# Substitutions in a minibinder against a Rieske domain

The site posed a mixed chemical problem: acidic side chains lay beside exposed nonpolar ones and stretches of accessible backbone. A binder had to cover the nonpolar surface while leaving the charged and polar groups either paired or in water. The target was a Rieske domain-containing protein from Actinomycetes.

Target sequence: MTDREPTWLPAGSRADLAAEGALVVSGPRGAIAVFDTPEGPRALSDTCTHGQASLCEGWVEDGTVECPAHLAVFSLRTGQALSGPATEPATAYRVEVRGDTVGVLLDATGPEGAG

The starting design, a 93-residue minibinder: NPRDYDPSDPRQRRAALRAKRRLARFPQAKEAFRAIEAAYRAGEPLAYLFRDEEARITYRVSYRPETGSVLIGEKRRGEWRRLGYAPAAELLQ

Computed backbone of the complex, before any changes:
């Protein structure tokens, strides 16, 4: 029986996420931001699709993040651009907590994630 | 919520003036308000962030041309909070 699990990329500790509100981890397609929210941790590609800014530095409120460069707003649940100059969504990733570690689920890329 | 912010609330303007004075002790605040003033004159949006590393607080000053206003906020223990909101013309004198 063959069962492929998505790659789990650790982003940091639960304690660090709570203390900072956001974490960044390098992923195979670029940086990924993980946000602490009342509904649970959420993850988006870190680069704002309108301009070259880091979403992990963005203002988080009511399930959204506001890019610091041009104030574009994205849904933390879906990555959809909700307002501002951005029209393309950020990529949303699933988050899974394992013990004290918060990680991002990536598409299956291989047994050891050598990709 | 930055998207739903109402600039007509005078309590927020008074809080913004107090917050600006409070932040004046940080050298980075001078640079933040200079950058925001330049953005205001250019009609361009900007958020400027600086951090008090000892207290682990991030401060944010931002200008939104659609409303002509400046928001001052902080991230403390991972949570953003508004400190004040005022028209740029009144705050950046």
């Amino acid at each position: 029986m063959t069962d492929r699990e998505p790659t789990w990329l650790p982003a940091g500790s639960r304690a660090d996420l709570a203390a900072e509100g956001a974490l960044v981890v390098s992923g195979p397609r670029g940086a990924i931001a993980v946000f602490d929210t009342p509904e649970g941790p959420r993850a988006l590609s870190d680069t704002c699709t309108h301009g070259q800014a880091s979403l992990c530095e963005g203002w988080v409120e009511d399930g959204t993040v506001e890019c610091p460069a041009h104030l574009a707003v994205f849904s933390l649940r879906t990555g959809q651009a909700l307002s501002g100059p951005a029209t393309e969504p950020a990529t949303a990733y699933r988050v899974e907590v394992r013990g004290d570690t918060v990680g991002v689920l990536l598409d299956a890329t291989g047994p050891e994630g050598a990709g | 919520n930055p998207r739903d912010y109402d600039p007509s609330d005078p309590r927020q303007r008074r809080a913004a003036l107090r917050a600006k004075r409070r932040l004046a002790r940080f050298p980075q605040a001078k640079e933040a308000f200079r950058a925001i003033e330049a953005a205001y004159r250019a009609g361009e949006p900007l958020a400027y962030l600086f951090r008090d590393e000892e207290a682990r607080i991030t401060y944010r000053v931002s200008y939104r041309p659609e409303t002509g206003s400046v928001l001052i906020g902080e991230k403390r223990r991972g949570e953003w909070r508004r400190l004040g909101y005022a028209p740029a013309a009144e705050l950046l004198q």

Every structure and binding effect described here was predicted by computation, not measured.

In the starting model, binder strand 1 and the loop before it lay against target Glu57, Pro68, His70 and Leu71. Side chains from strands 2 to 4 gathered around target Trp59, and binder arginines paired with target Glu20, Glu61 and Glu66. Each design was made from, and compared with, the best design so far, called the parent.

## 1. p.Arg41Ala

With p.Arg41Ala swapped in, the binder ended up with about the same predicted binding as the parent. Position 41, in binder helix 2, had no steady target contact as either arginine or alanine, which probably explains why the long, charged side chain was dispensable. The substitution was not kept.

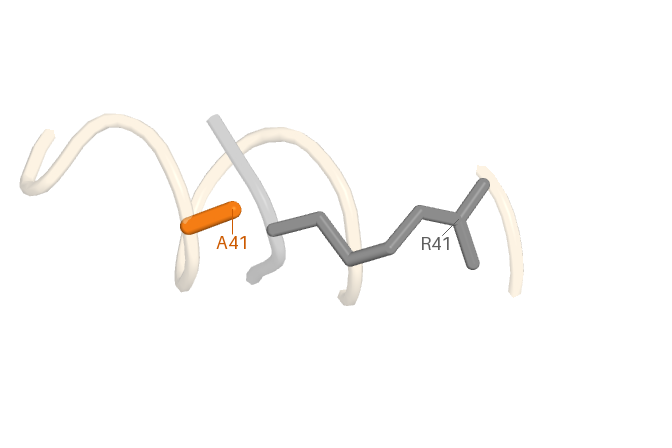
Close-up of p.Arg41Ala, with the old side chain gray and the new one orange; target residues, blue in close-ups, are too distant to appear here. Dashes in these pictures mark polar contacts in a single prediction; only those that persist from model to model count as bonds in the text.

## 2. p.Pro2Asn and p.Ala47Leu

The variant with p.Pro2Asn and p.Ala47Leu was predicted to be strongly affinity-lowering. Binder Pro2, in a loop, had no steady contact, but Ala47 in strand 1 rested against target Pro68 and shared a backbone hydrogen bond with it. The variant could not be placed reliably on the target. Leucine may have been too bulky for so close an approach, although its effect was not separated from that of Asn2. Neither substitution was retained.

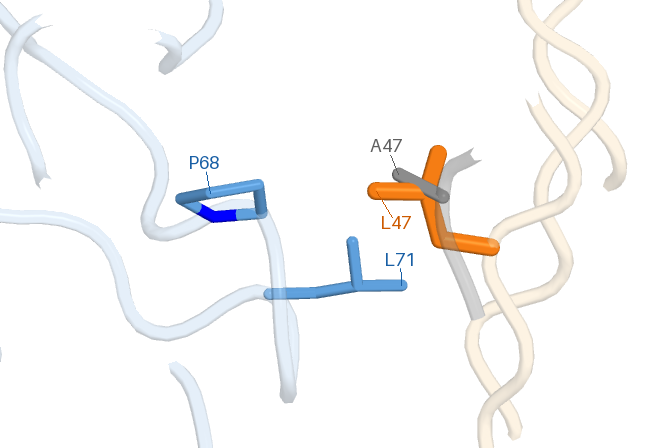
Binder p.Ala47Leu beside target Pro68 and Leu71.

## 3. p.Leu49Val and p.Arg81Glu

According to the prediction, the variant with p.Leu49Val and p.Arg81Glu bound the target worse than the parent. In binder strand 1, Leu49 had packed against target Glu57, which the shorter valine only grazed. Binder Pro45 also lost its packing with target His70. Position 81 in strand 4 just brushed target Trp59 before and after. Looser packing, a new negative charge near an acidic surface, or both could have been responsible. The parent stayed.

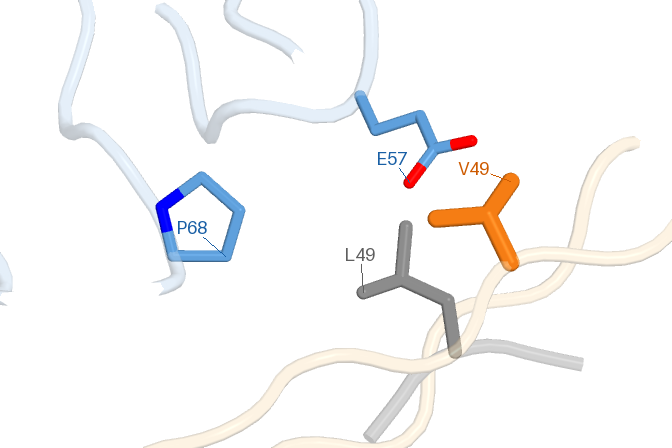
Binder p.Leu49Val with target Glu57 and Pro68.

## 4. p.Trp80Tyr

With p.Trp80Tyr, the binder ranked far below the parent in predicted binding. Trp80, in binder strand 4, had covered target Gly58, Trp59 and Val60 and formed a hydrogen bond to the Gly58 backbone. The tyrosine variant gave no dependable bound structure. Aromatic character alone was apparently insufficient, perhaps because tyrosine has a smaller ring and presents its hydrogen-bond donor in a different place. Trp80 was retained.

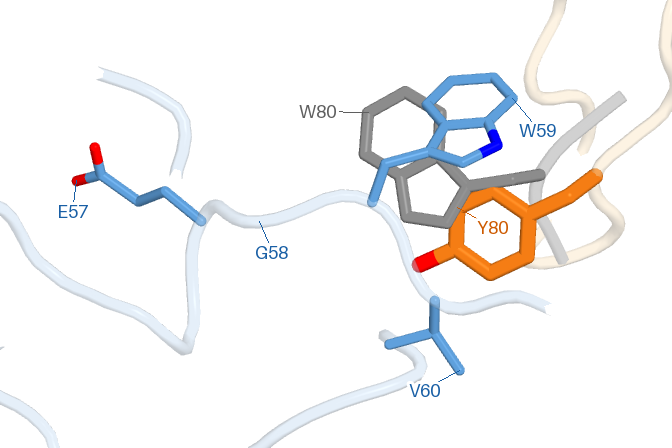
Binder p.Trp80Tyr against target Glu57, Gly58, Trp59 and Val60.

## 5. p.Arg3Trp and p.Arg60Leu

In the variant with p.Arg3Trp and p.Arg60Leu, the modelled interaction was greatly weakened. Binder Arg3, in a loop, had no steady partner, whereas Arg60 in strand 2 lay against target Trp59 and formed a salt bridge with Glu66. The variant's placement was uncertain. Leucine may have given up the arginine's contacts without reaching far enough to replace them, but Trp3 could also have contributed. Both were discarded.

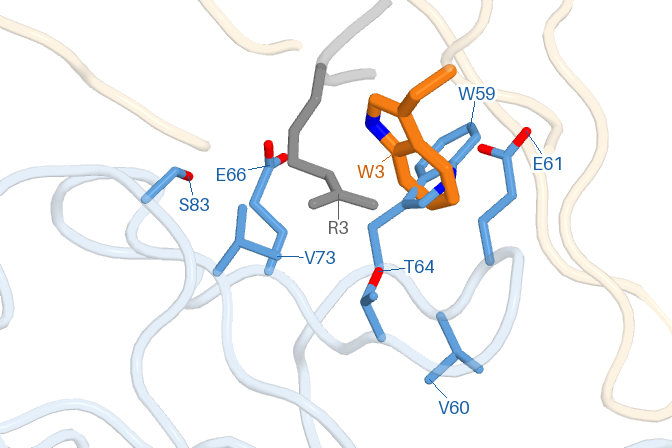
Binder p.Arg3Trp, with the variant laid onto the parent's pose, among target residues including Trp59, Glu61 and Glu66.

## 6. p.Leu71Phe

Swapping in p.Leu71Phe left a weaker predicted binder. The binder's Leu71, in strand 3, packed against target Trp59, and so did phenylalanine, so the contacts did not explain the loss. The rigid ring may simply have fitted the space less well. Leucine stayed.

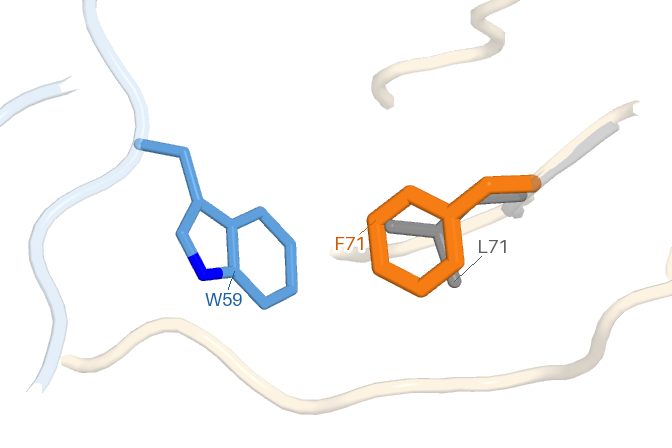
Binder p.Leu71Phe next to target Trp59.

## 7. p.Arg3Lys

Variant p.Arg3Lys was computed to be roughly affinity-preserving. Neither residue at this binder loop position held a lasting contact with the target, and the positive charge was conserved, consistent with the lack of a clear effect. The parent was unchanged.

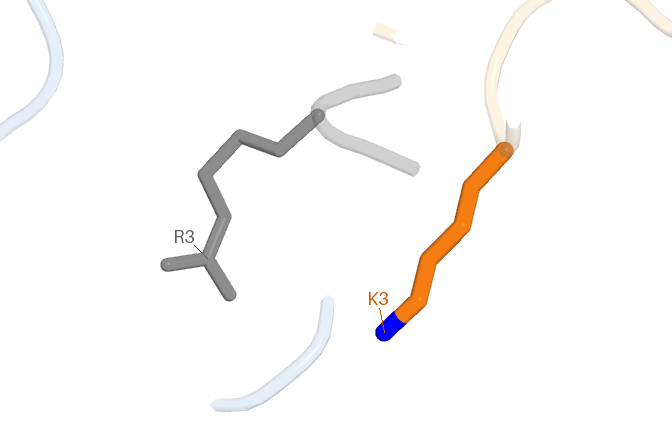
Binder p.Arg3Lys, with the parent laid onto the new pose and no target residue near enough to draw.

## 8. p.Pro2Arg and p.Pro45Leu

The prediction had the variant with p.Pro2Arg and p.Pro45Leu binding worse than the parent. Binder Arg2 gained only a glancing contact with target Asp62. Leu45, in the loop before strand 1, lay against target His70 and Leu71 as proline had, but the backbone hydrogen bond between binder Ala47 and target Pro68 disappeared. Proline's restricted backbone may have helped align the strand, though Pro45 was not changed alone. Neither substitution was kept.

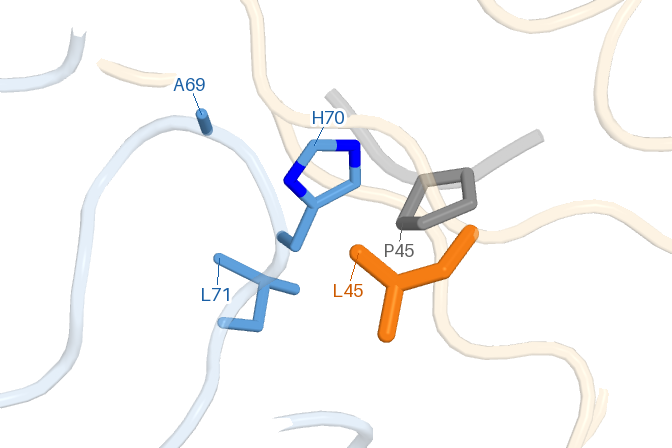
Binder p.Pro45Leu with target Ala69, His70 and Leu71.

## 9. p.Asn1Gln and p.Lys75Arg

With p.Asn1Gln and p.Lys75Arg, the design ranked below the parent in expected binding. At the binder's N-terminus, Gln1 lost the backbone hydrogen bond that Asn1 had made to target Glu61. Binder Lys75, in a loop, had hydrogen-bonded to the backbone of target Glu20, while arginine reached that of Cys56 instead. The salt bridge from binder Arg56 to target Glu20 also vanished. Any of these losses might have mattered, and the parent was retained.

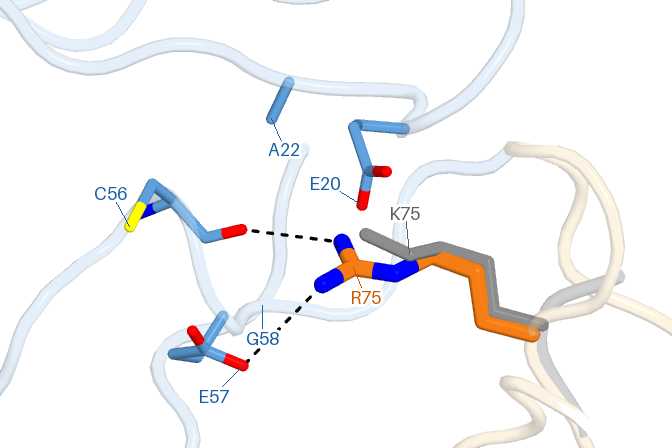
Binder p.Lys75Arg among target residues including Glu20, Cys56 and Glu57.

## 10. p.Pro45Ala and p.Trp80Lys

In the variant with p.Pro45Ala and p.Trp80Lys, the computed interaction was severely weakened. Binder Pro45 had contacted target His70 and Leu71, and Trp80 had spanned target Gly58 to Val60. No trustworthy arrangement of the new complex emerged. Flexible, charged lysine cannot reproduce an indole's flat surface, and design 4 suggested that losing Trp80 could suffice, although Ala45 may have added to the cost. Both were dropped.

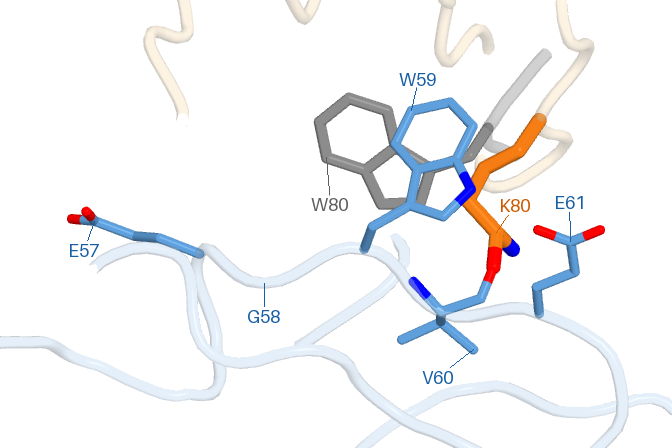
Binder p.Trp80Lys beside the target segment from Glu57 to Glu61.

## 11. p.Arg56Leu and p.Arg64Met

Once p.Arg56Leu and p.Arg64Met were swapped in, the binder ended up far weaker in the prediction. Both positions lay in binder strand 2. Arg56 had formed a salt bridge with target Glu20, and Arg64 had paired with Glu66 while leaning on target Leu71. The variant could not be positioned with confidence. Neutral side chains cannot form these ion pairs, a plausible cause, but each substitution's share was unresolved. The arginines stayed.

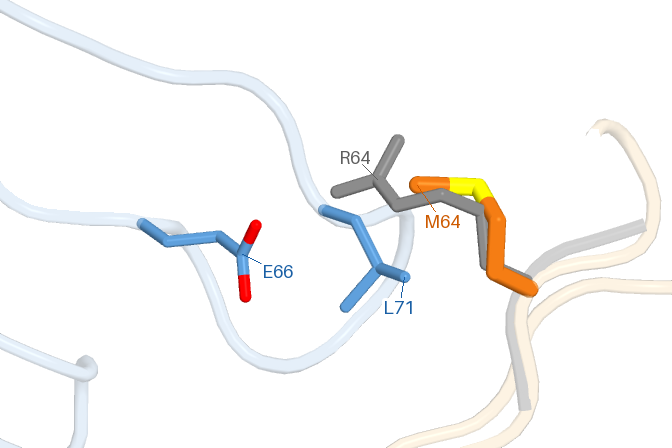
Binder p.Arg64Met near target Glu66 and Leu71, with the variant laid onto the parent's pose.

## 12. p.Arg81Lys and p.Arg82Met

The pair p.Arg81Lys and p.Arg82Met was predicted to be affinity-lowering. In binder strand 4, position 81 kept its marginal contact with target Trp59. Arg82 had both packed against Trp59 and formed a salt bridge with target Glu61, whereas methionine merely skimmed the ring and had no charge to offer. The contacts pointed to position 82 without isolating it. Neither substitution went forward.

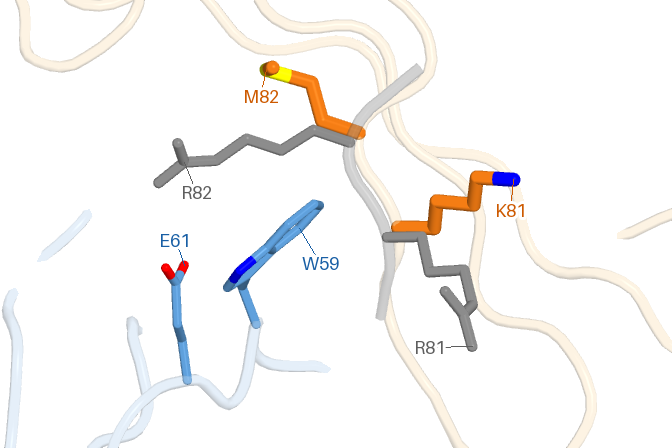
Binder p.Arg82Met and p.Arg81Lys with target Trp59 and Glu61.

## 13. p.Leu46His

According to the prediction, the p.Leu46His variant bound the target better than the parent. Leu46, in binder strand 1, had lightly touched target Pro68 and Ala69. Histidine did the same and also brushed target Leu71, too small a difference to explain the gain. A polar ring may have suited the backbone of this target loop better than a hydrocarbon did. This design became the parent.

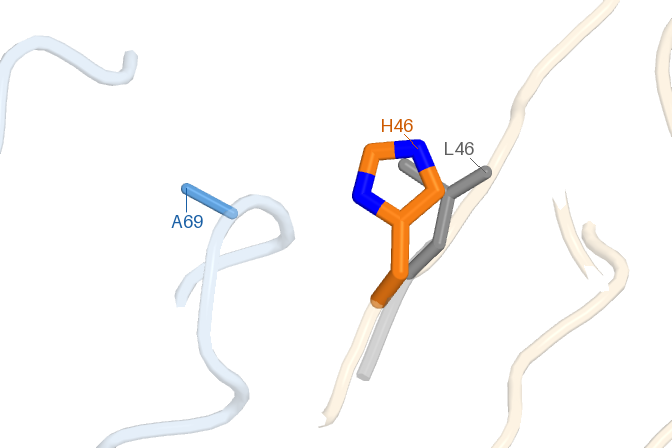
Binder p.Leu46His beside target Ala69.

## 14. p.Tyr63Trp and p.Leu71Phe

With p.Tyr63Trp and p.Leu71Phe, the binder fell below its new parent in predicted binding. Position 63 in binder strand 2 only grazed target Leu71 with either ring. At binder position 71, phenylalanine lost leucine's contact with target Trp59. Binder Arg82 also lost its packing against Trp59 and its salt bridge with target Glu61, and binder Pro2 no longer rested on Glu61. Together with design 6, this suggested that phenylalanine fitted poorly, though Trp63 may have contributed. Both were set aside.

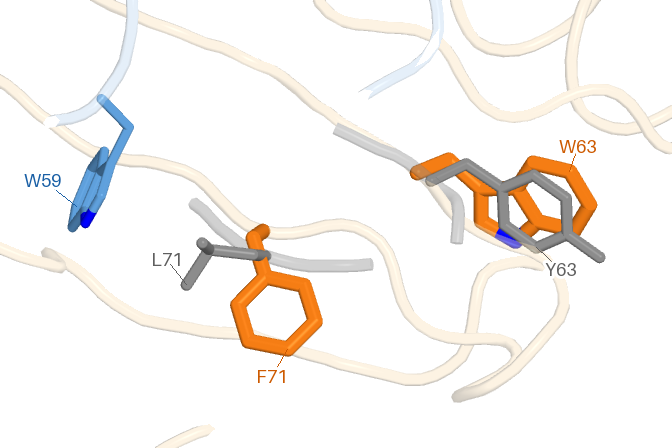
Binder p.Leu71Phe and p.Tyr63Trp, shown with target Trp59.

## 15. p.Phe26Pro

In the p.Phe26Pro variant, the modelled interaction was weakened. This binder loop position had no steady target contact before or after, so the interface offered no explanation. Proline might have disturbed the binder's own fold by constraining the backbone or removing aromatic packing. Phe26 was kept.

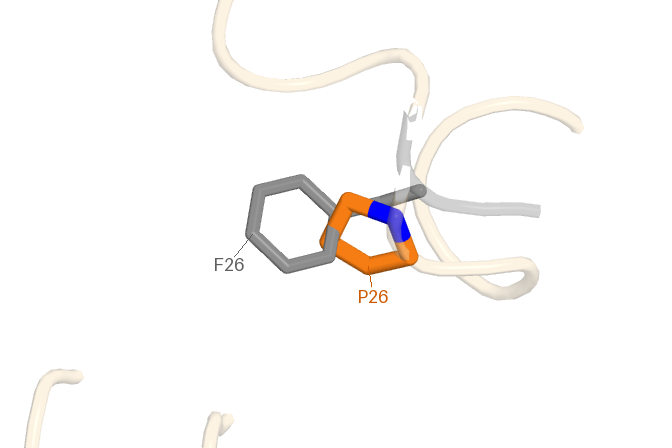
Binder p.Phe26Pro, with no target residue close enough to show.

## 16. p.Glu37Arg and p.Arg60Trp

Swapping in p.Glu37Arg and p.Arg60Trp produced a far stronger predicted binder. Position 37, in binder helix 2, had no steady target contact in either form. In strand 2, Trp60 gave up arginine's salt bridge with target Glu66 but kept the contact with Trp59 and extended across target Gly58, Pro68 and Leu71. Binder Arg64 still paired with Glu66, while binder Pro2 lost its packing against target Glu61.

The broad indole probably filled a largely nonpolar space that the smaller leucine of design 5 could not span. Neither design changed position 60 alone, however, and Arg37 also made the binder more positive toward an acidic site. Both substitutions were carried forward.

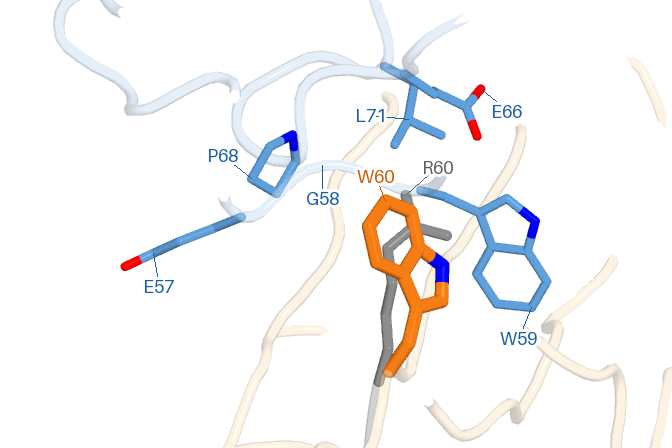
Binder p.Arg60Trp among target residues including Gly58, Trp59, Glu66, Pro68 and Leu71.

## 17. p.Arg37Phe and p.His46Arg

The variant with p.Arg37Phe and p.His46Arg was computed to be approximately affinity-preserving. Binder position 37 again had no steady contact. In this parent, His46 formed a hydrogen bond to the backbone of target Ala69, whereas arginine only brushed target Pro68 and Leu71. Unless the two changes offset each other, neither that bond nor the charge at position 37 seemed essential. The parent was retained.

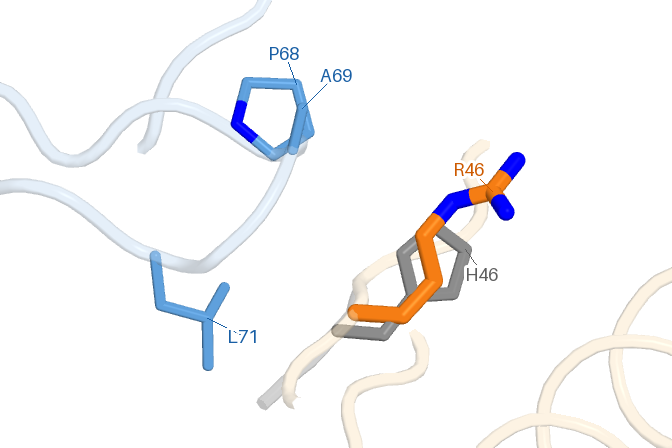
Binder p.His46Arg with target Pro68, Ala69 and Leu71.

## The final design and what the target favored

Design 16 was the best overall, carrying p.Glu37Arg, p.Leu46His and p.Arg60Trp. Its predicted binding was far better than that of the starting design, and its interface was modelled with confidence.

Final sequence: NPRDYDPSDPRQRRAALRAKRRLARFPQAKEAFRAIRAAYRAGEPHAYLFRDEEARITYWVSYRPETGSVLIGEKRRGEWRRLGYAPAAELLQ

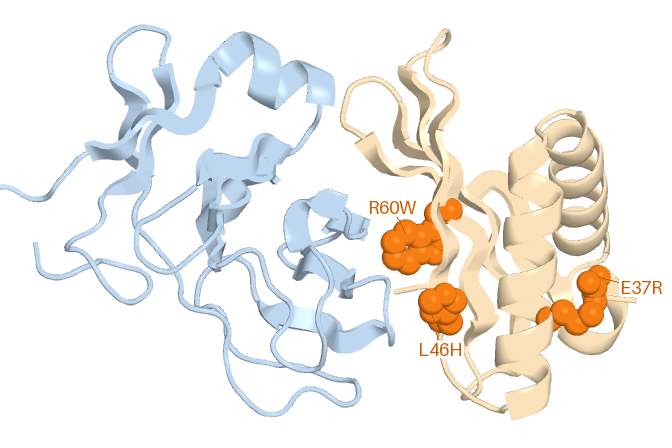
The whole final complex, with the target pale blue, the binder pale orange and the side chains that differ from the start as orange spheres.

The predictions favored close packing around target Trp59, with tryptophans at binder positions 60 and 80 and leucine at 71. Along binder strand 1 and its preceding loop, they favored histidine over leucine at 46 and, on the evidence of paired substitutions, a rigid Pro45, a small Ala47 and a Leu49 long enough to reach target Glu57.

Around that core, the favored design met the target's acids with basic residues: binder Arg51 paired with target Glu20, Arg64 with Glu66 and Arg82 with Glu61, while Lys75 reached the Glu20 backbone. Binder helix positions 37 and 41 appeared tolerant of change.

The predictions argued against replacing binder Trp80, or placing phenylalanine at 71 or proline at 26. Less directly, they disfavored added bulk at 47 and exchanging salt-bridging arginines for leucine or methionine. The only improved design that replaced such an arginine supplied broad packing in return and kept another arginine on the same target glutamate.